# Designing a nanobody against a DUF4288 protein

The target is a DUF4288 domain-containing protein from Pseudomonadota, possibly just one domain of it. The binder is a 123-residue nanobody.

Target sequence: MALVYVTDIEYQADIKVFAVNERYQADLCFFEVDRDYKANTEAKWFFEDKDYKATVKIYWVEHEYQADLKVFRVTQEHLAGWQKSHRLITRLGKYTY

Starting nanobody: QVQLVESGGGLVQAGGSLRLSCAASGAGSSKYMMTWFRQAPGKEREFVAAVSADGDSTTYLPSVKGRFTISRDNAKNTVYLQMSSLKPEDTAVYYCGGSSLPWAYGEEFVSYWGQGTQVTVSS

The predicted pose of the binder on its target:
């Protein structure tokens, strides 16, 4: 489950994320969902407004070399997923009740 | 879900001013980059202005730079477009949009849209 909180304070983030311009450059393609219960995989992202509700806190970086994770937003659910092996696989979500 | 509601449109004479508002509601809306787009009759929707989630960075369509000011009040979760020195070519339906991606200004990157507000500038 990927409930994503965006922080504007770098040291508060769990991971630094860079948005790439082309899908082939991404580590992860994510599909944005409009409800938290729809974020049922690491590749379906719901943007939380409270850090205590989030499974992961991210900080957007301006350059690829600063990032822990490179992402590309897709507009179709079936295109979402990990594009390559990555050290963060299984790390973006937590089991929540 | 995020909902966006525009207001403040209307009829104004050339050289006049209007202030558009976009009230945002729903979880996560304060973390979105907020944008204004406009669409004149028979034309494609075009980017007008964007403001970052924290309010510190703004970007403008070159033809409106210096005349339009985008801002946001995160306490009220509202985005404003102050339009001055209006010209007949500014006549359009103005749309508020929200994007989860920083610095991606194309309409294809907008996650949520408002319904639009009409601005008509007469000569």
């Amino acid at each position: 489950m990927a409930l994503v909180y965006v922080t504007d304070i770098e040291y508060q983030a769990d991971i630094k994320v860079f948005a790439v311009n082309e899908r082939y450059q991404a580590d992860l393609c994510f599909f944005e969902v409009d409800r938290d219960y729809k974020a049922n995989t690491e590749a379906k992202w719901f943007f939380e407004d409270k850090d205590y509700k989030a499974t992961v806190k991210i900080y957007w970086v301006e350059h690829e070399y600063q990032a822990d994770l490179k992402v590309f937003r897709v507009t179709q659910e079936h295109l979402a997923g990990w594009q390559k092996s990555h050290r963060l696989i299984t790390r973006l979500g937590k089991y929540t009740y | 879900q995020v909902q966006l509601v525009e207001s403040g449109g209307g009829l104004v004479q050339a050289g006049g001013s209007l202030r558009l508002s976009c009230a945002a509601s729903g979880a996560g809306s304060s973390k979105y980059m907020m944008t204004w787009f406009r669409q004149a009759p028979g034309k494609e929707r075009e980017f007008v202005a964007a403001v970052s989630a924290d309010g510190d960075s703004t970007t403008y369509l070159p033809s409106v730079k210096g005349r339009f000011t985008i801002s946001r009040d995160n306490a009220k979760n509202t985005v404003y477009l102050q339009m001055s020195s209006l010209k007949p070519e500014d006549t359009a339906v103005y749309y508020c949009g929200g994007s989860s991606l920083p610095w991606a200004y194309g309409e294809e990157f907008v996650s949520y849209w408002g319904q639009g507000t009409q601005v008509t500038v007469s000569s």

The site spans strands and loops of the target, mixing aromatic residues (Tyr5, Phe30, Phe47, Trp60) with charged ones (Asp8, Glu32, Asp34, Arg73). Numbering runs sequentially along each chain rather than following an antibody scheme. All structures and binding effects here are computed predictions, not laboratory measurements.

Each variant makes substitutions in the running best, initially the starting nanobody, and is compared with it.

## F109L

Problem: Binder Phe109, in CDR3, makes a backbone hydrogen bond to target Arg73. What does leucine do here?

Solution: Predicted binding is about the same, and the running best stands. Leucine keeps the bond, which needs no particular side chain, though binder Gln1 loses its packing against target Asp34.

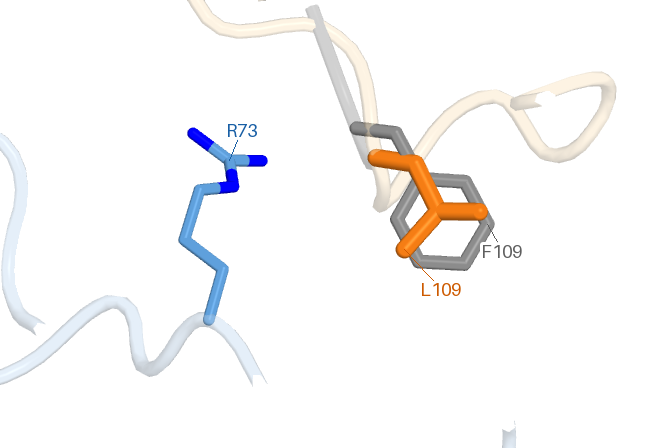
F109L beside target Arg73, with the old side chain gray, the new one orange and target residues blue. These views use one predicted model apiece and draw its polar contacts as dashes; the description keeps to bonds found in a majority of the models.

## V110T

Problem: Binder Val110, in CDR3, only grazes target Arg73. How does the similarly shaped threonine fare?

Solution: The variant is predicted to bind worse and is dropped. The model cannot place it reliably. Valine's faint contact does not explain this; perhaps its nonpolar side chain supports the loop.

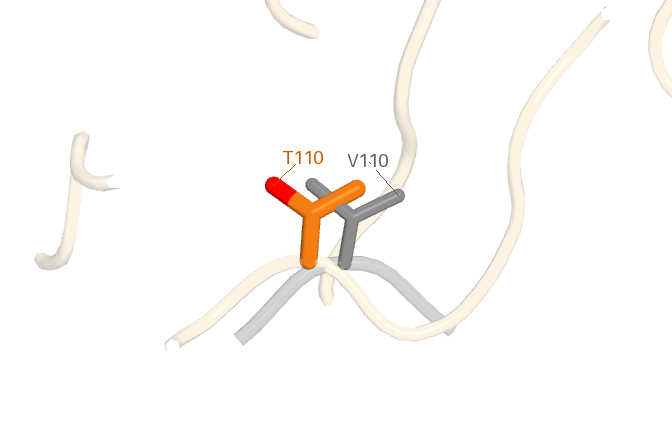
V110T, with no target residue near enough to draw.

## A104R

Problem: Binder Ala104, in CDR3, has no lasting contact with the target. What happens with arginine?

Solution: This variant is predicted to bind better and becomes the running best. Arg104 hydrogen-bonds to target Asn21 and the backbone of target Ala19. Its length probably reaches a patch that alanine cannot.

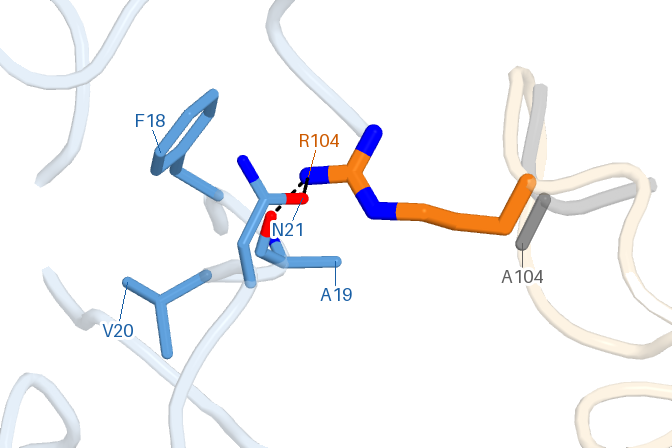
A104R with target Phe18, Ala19, Val20 and Asn21.

## W103P

Problem: Binder Trp103, in CDR3, rests against target Trp60, Val61 and Glu62. What follows from proline?

Solution: The model predicts far worse binding, so tryptophan stays. No dependable complex emerges. Proline likely forfeits a broad packing surface, and may also distort the loop by following binder Pro102.

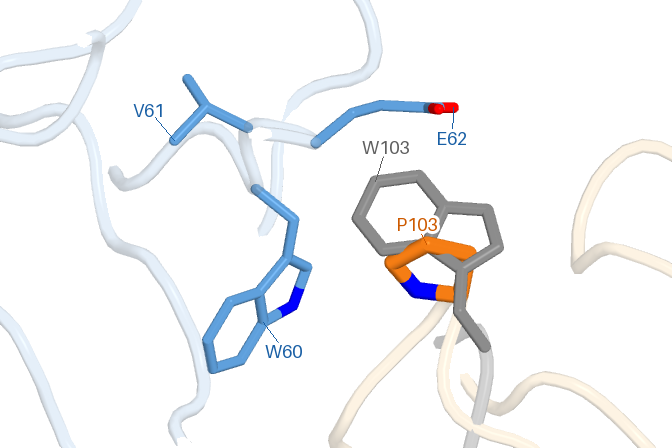
W103P with target Trp60, Val61 and Glu62.

## Y112G

Problem: In the running best, CDR3 Tyr112 brushes target Glu32, Val33 and Asp34. What does glycine change?

Solution: Y112G is predicted to bind far worse and is discarded. Its placement is uncertain. Such light contacts hardly explain the loss, so the ring may also brace CDR3, which glycine would loosen.

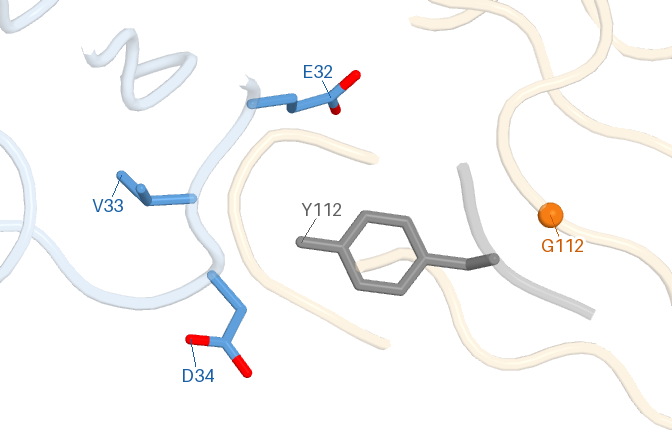
Y112G with target Glu32, Val33 and Asp34.

## E108W

Problem: Binder Glu108, in CDR3, hydrogen-bonds through its backbone to target Arg73. How does tryptophan compare?

Solution: Predicted binding is worse, and glutamate remains. The variant has no reliable docked position. Tryptophan could in principle keep a backbone bond, so its bulk or the lost negative charge may be responsible.

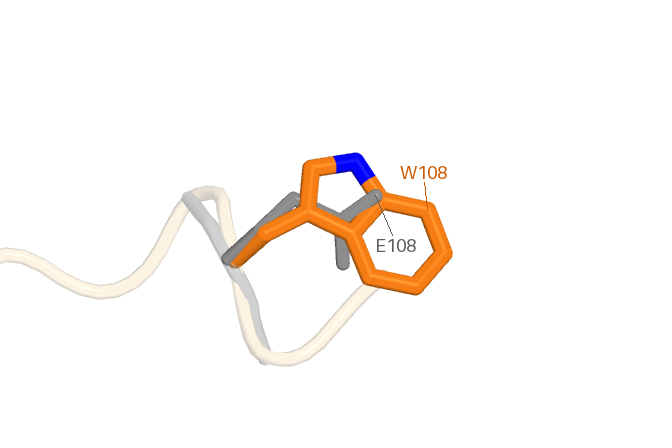
E108W, with no target residue within drawing range.

## S111V

Problem: Binder Ser111, in CDR3, hydrogen-bonds to target Glu32. What is the effect of valine?

Solution: The variant is predicted to bind far worse, so serine is kept. The model settles on no trustworthy arrangement. Valine has no hydroxyl to offer the carboxylate, and its branching may crowd this polar spot.

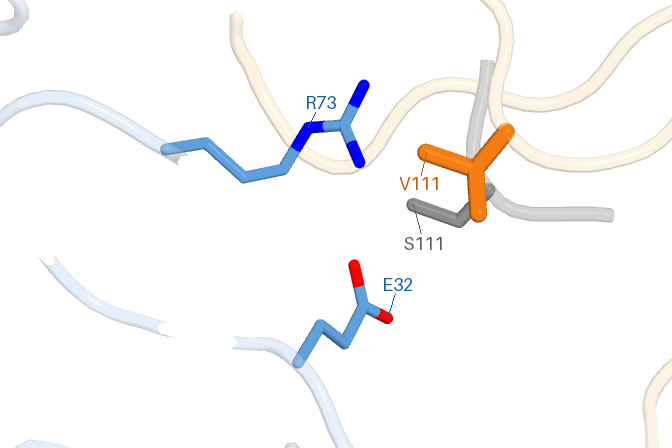
S111V with target Glu32 and Arg73.

## Y112H

Problem: Binder Tyr112 lightly touches target Glu32, Val33 and Asp34. How does histidine perform there?

Solution: It is predicted to bind worse and is not adopted. His112 grazes only target Glu32, and binder Leu101 stops packing against target Arg73. The smaller ring may support the loop less well.

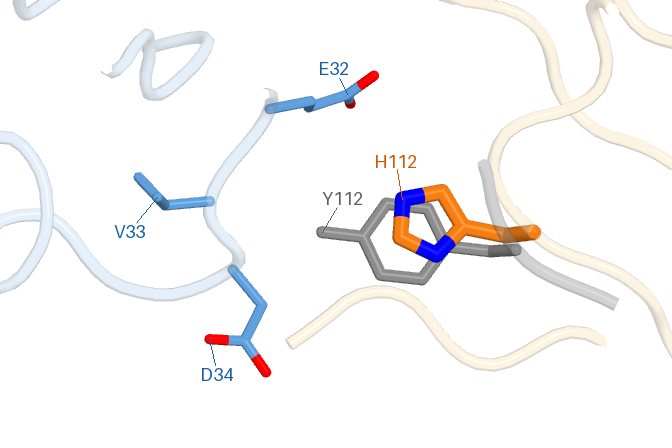
Y112H with target Glu32, Val33 and Asp34.

## R104M

Problem: Binder Arg104 hydrogen-bonds to target Asn21 and the Ala19 backbone. What does methionine do instead?

Solution: Predicted binding is essentially unchanged, and arginine stays. Met104 packs against the same two target residues. Reach therefore seems to matter more than charge, with packing able to replace hydrogen bonds.

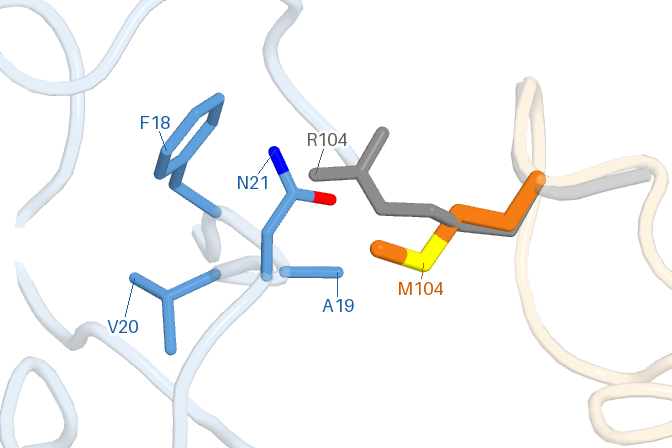
R104M with target Phe18, Ala19, Val20 and Asn21.

## Y112V

Problem: Binder Tyr112 skims target Glu32, Val33 and Asp34. What about valine?

Solution: Worse binding is predicted, so tyrosine remains. Val112 makes no persistent target contact. With glycine and histidine, this suggests the position needs a large ring, and that being hydrophobic is not enough.

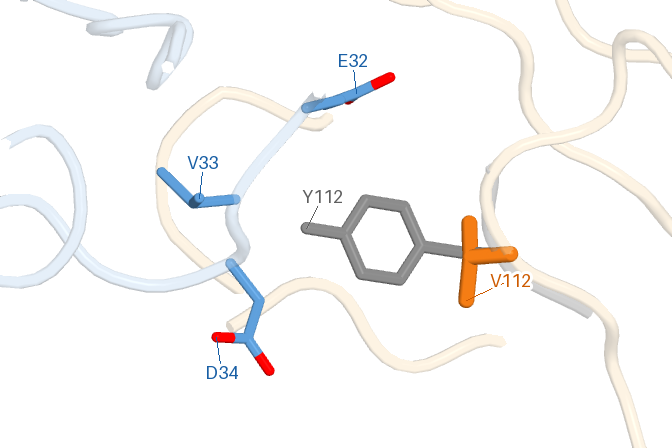
Y112V with target Glu32, Val33 and Asp34.

## G28R/S111Y

Problem: Binder Gly28, in CDR1, grazes target Phe47 and Asp49, while binder Ser111 hydrogen-bonds to target Glu32. What happens with arginine and tyrosine, respectively?

Solution: The pair is predicted to bind far worse, and neither is kept. No credible complex forms in the model. Losing serine is a plausible cause, given S111V, but the two effects cannot be separated.

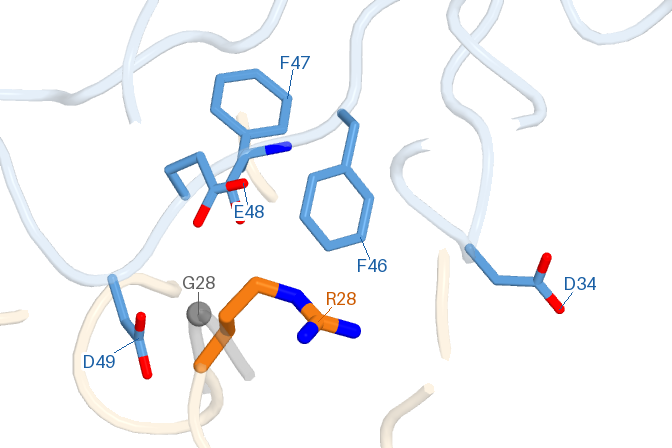
G28R with target Asp34, Phe46, Phe47, Glu48 and Asp49.

## A27V/D54N

Problem: Binder Ala27, in CDR1, brushes target Phe46, Phe47 and Asp49. Binder Asp54, in CDR2, lies near the like-charged target Asp8. How do valine and asparagine fare together?

Solution: The variant is predicted to bind better, and both substitutions enter the running best. Val27 packs against target Phe46 and Asp49, and Asn54 hydrogen-bonds to target Asp8. Fuller packing and relief of charge repulsion are both plausible, but neither is tested alone.

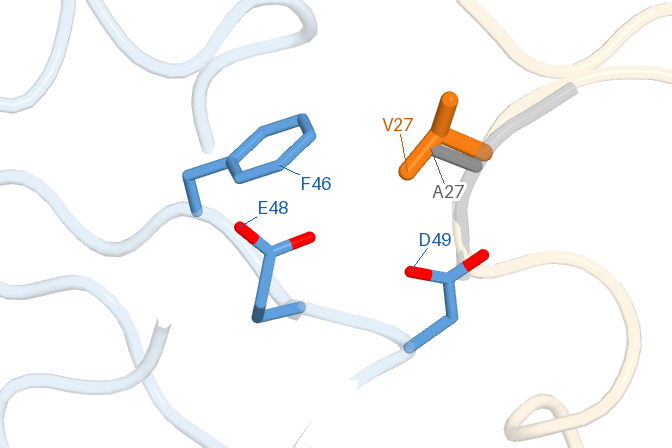
A27V with target Phe46, Glu48 and Asp49.

## L101I

Problem: Binder Leu101, in CDR3, packs against target Phe30, Trp60 and Arg73. What does its isomer isoleucine do?

Solution: Better binding is predicted, and L101I is carried forward. Ile101 keeps all three partners and adds target Ala19, although binder Ser111 loses a hydrogen bond it had been making to target Arg73. The shifted branch probably fits this largely hydrophobic surface more closely.

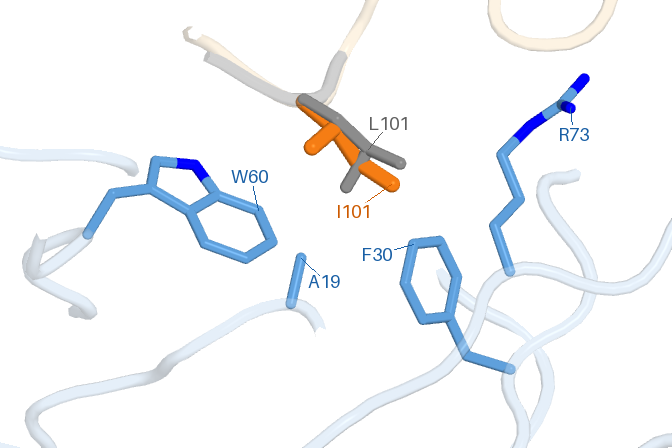
L101I with target Ala19, Phe30, Trp60 and Arg73.

## Y32W

Problem: Binder Tyr32, in CDR1, hydrogen-bonds to and packs against target Glu32. How does tryptophan compare?

Solution: Y32W is predicted to bind far worse and is set aside. Trp32 holds no steady target contact. Elsewhere, binder Arg104 gains packing on target Asn21, while binder Gln1 loses it on target Asp34. The larger ring, lacking tyrosine's hydroxyl, probably cannot engage the carboxylate.

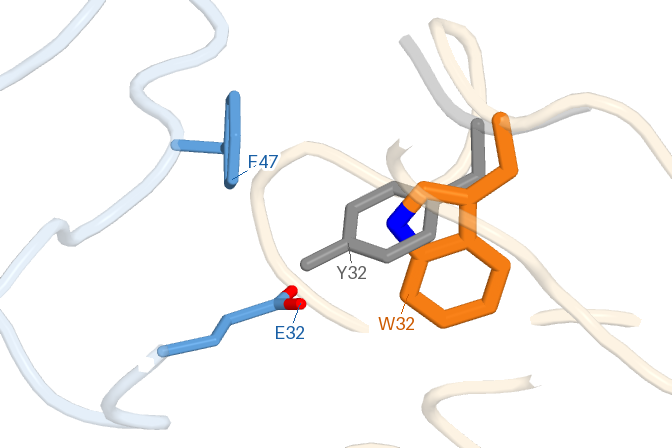
Y32W with target Glu32 and Phe47.

## F109E

Problem: Binder Phe109 now only grazes target Arg73. What happens with glutamate?

Solution: The variant is predicted to bind better and takes over as the running best. Glu109 also only grazes Arg73, but binder Ser111 regains its hydrogen bond to that residue. Binder Arg104 trades its bond to target Asn21 for one to the target Val20 backbone. Attraction to Arg73 over a distance may help, consistent with uncharged leucine making no difference.

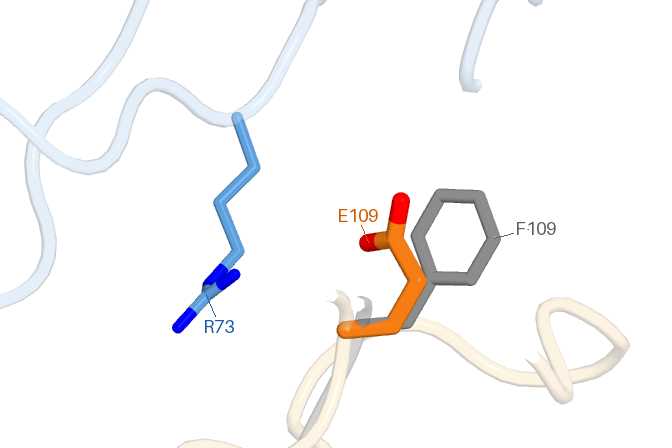
F109E beside target Arg73.

## E109K

Problem: Binder Glu109 sits at the fringe of target Arg73. What does reversing its charge do?

Solution: Predicted binding is worse, so glutamate stays. Lys109 brushes target Asn21, Phe72 and Arg73. Binder Val27 gains packing on target Asp49, and binder Arg104 switches back from target Val20 to Asn21. Repulsion between lysine and Arg73 would fit the other results here.

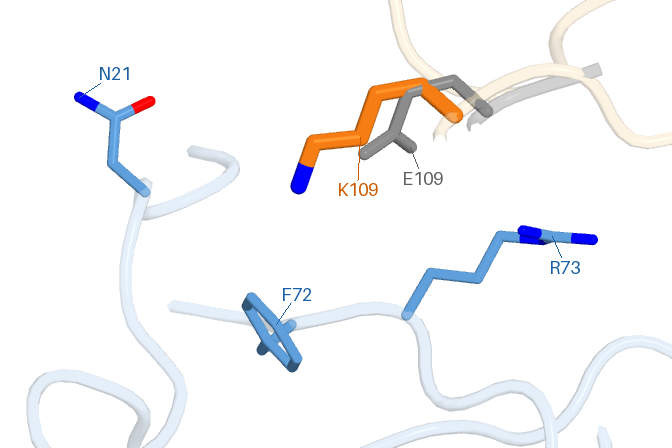
E109K with target Asn21, Phe72 and Arg73.

## G28L/R104S

Problem: Binder Gly28 lightly touches target Phe47 and Asp49, and binder Arg104 hydrogen-bonds to the target Val20 backbone. What follows from leucine and serine, respectively?

Solution: Together they are predicted to bind far worse, and both are dropped. Neither new residue keeps a stable target contact, and binder Ser111 loses its bond to target Arg73. Serine may be too short and leucine may disturb CDR1, but their shares are unknown.

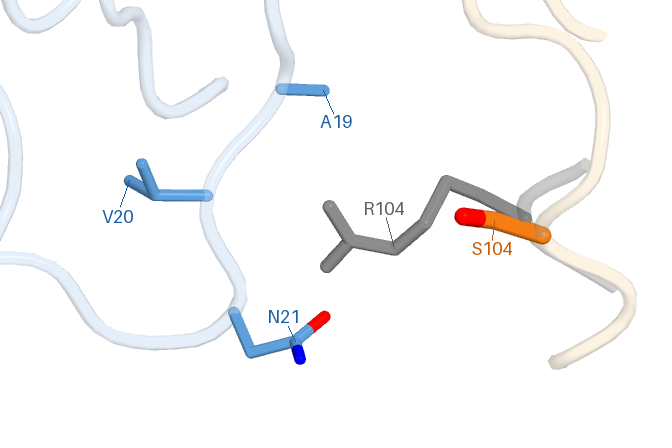
R104S with target Ala19, Val20 and Asn21.

## S100F

Problem: Binder Ser100, in CDR3, hydrogen-bonds to target Glu32 and packs against target Phe47. How does phenylalanine fare?

Solution: The model predicts far worse binding, and serine is retained. The variant cannot be docked with confidence. Despite the aromatic neighbors, phenylalanine is probably too bulky, and it removes another hydroxyl partner of target Glu32.

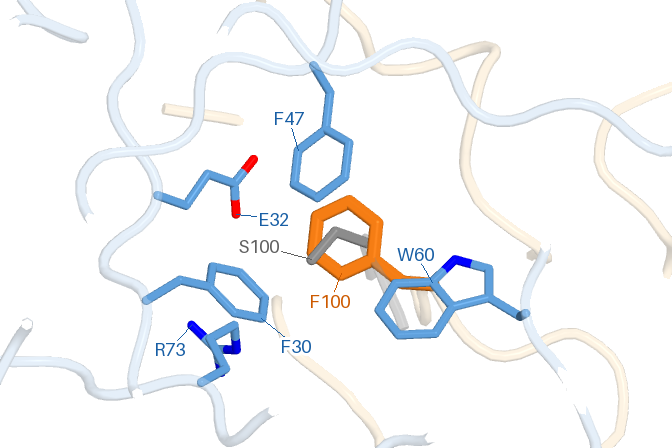
S100F with target Phe30, Glu32, Phe47, Trp60 and Arg73.

## D56R

Problem: Binder Asp56, in CDR2, makes no consistent target contact. What is the effect of arginine?

Solution: Predicted binding holds level, and the running best is unchanged. Arg56 finds no steady partner either, so this position is probably too far from the target for its charge to matter.

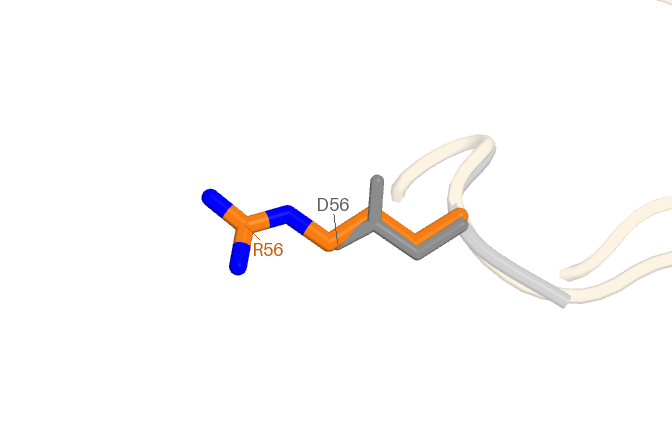
D56R, with no target residue close enough to show.

## The final design

The overall best carries A27V/D54N/L101I/A104R/F109E. It is predicted to bind far better than the starting nanobody, and its interface is modelled with confidence.

Final sequence: QVQLVESGGGLVQAGGSLRLSCAASGVGSSKYMMTWFRQAPGKEREFVAAVSANGDSTTYLPSVKGRFTISRDNAKNTVYLQMSSLKPEDTAVYYCGGSSIPWRYGEEEVSYWGQGTQVTVSS

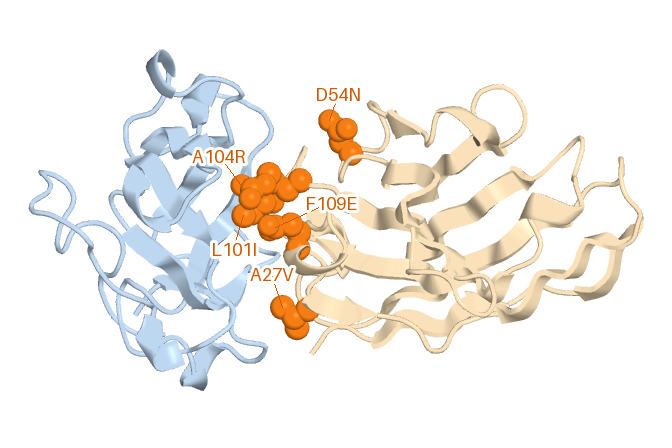
The final complex, with the target pale blue, the binder pale orange and side chains that differ from the start as orange spheres.

## What this target wants

The predictions favor hydroxyl groups around target Glu32, supplied by binder Tyr32, Ser100 and Ser111. They also favor hydrophobic packing around target Trp60, from binder Ile101, Pro102 and Trp103. Binder Lys31 bonds to target Tyr5 and the Val6 backbone, though it is never varied.

Around this core, the model prefers a long side chain at binder position 104, arginine or methionine, reaching the target stretch from Ala19 to Asn21. Near target Arg73 it prefers glutamate at binder positions 108 and 109. Binder Val110 and Tyr112 appear to matter more than their modest contacts suggest. Binder Val27, against target Phe46, and Asn54, facing target Asp8, are favored as a pair.

The predictions argue against replacing the hydroxyl-bearing trio with bulkier or nonpolar residues, putting proline at binder position 103, shrinking Tyr112 or placing lysine at 109. Enlarging binder Gly28 remains doubtful, since both unfavorable variants there also carry a second substitution.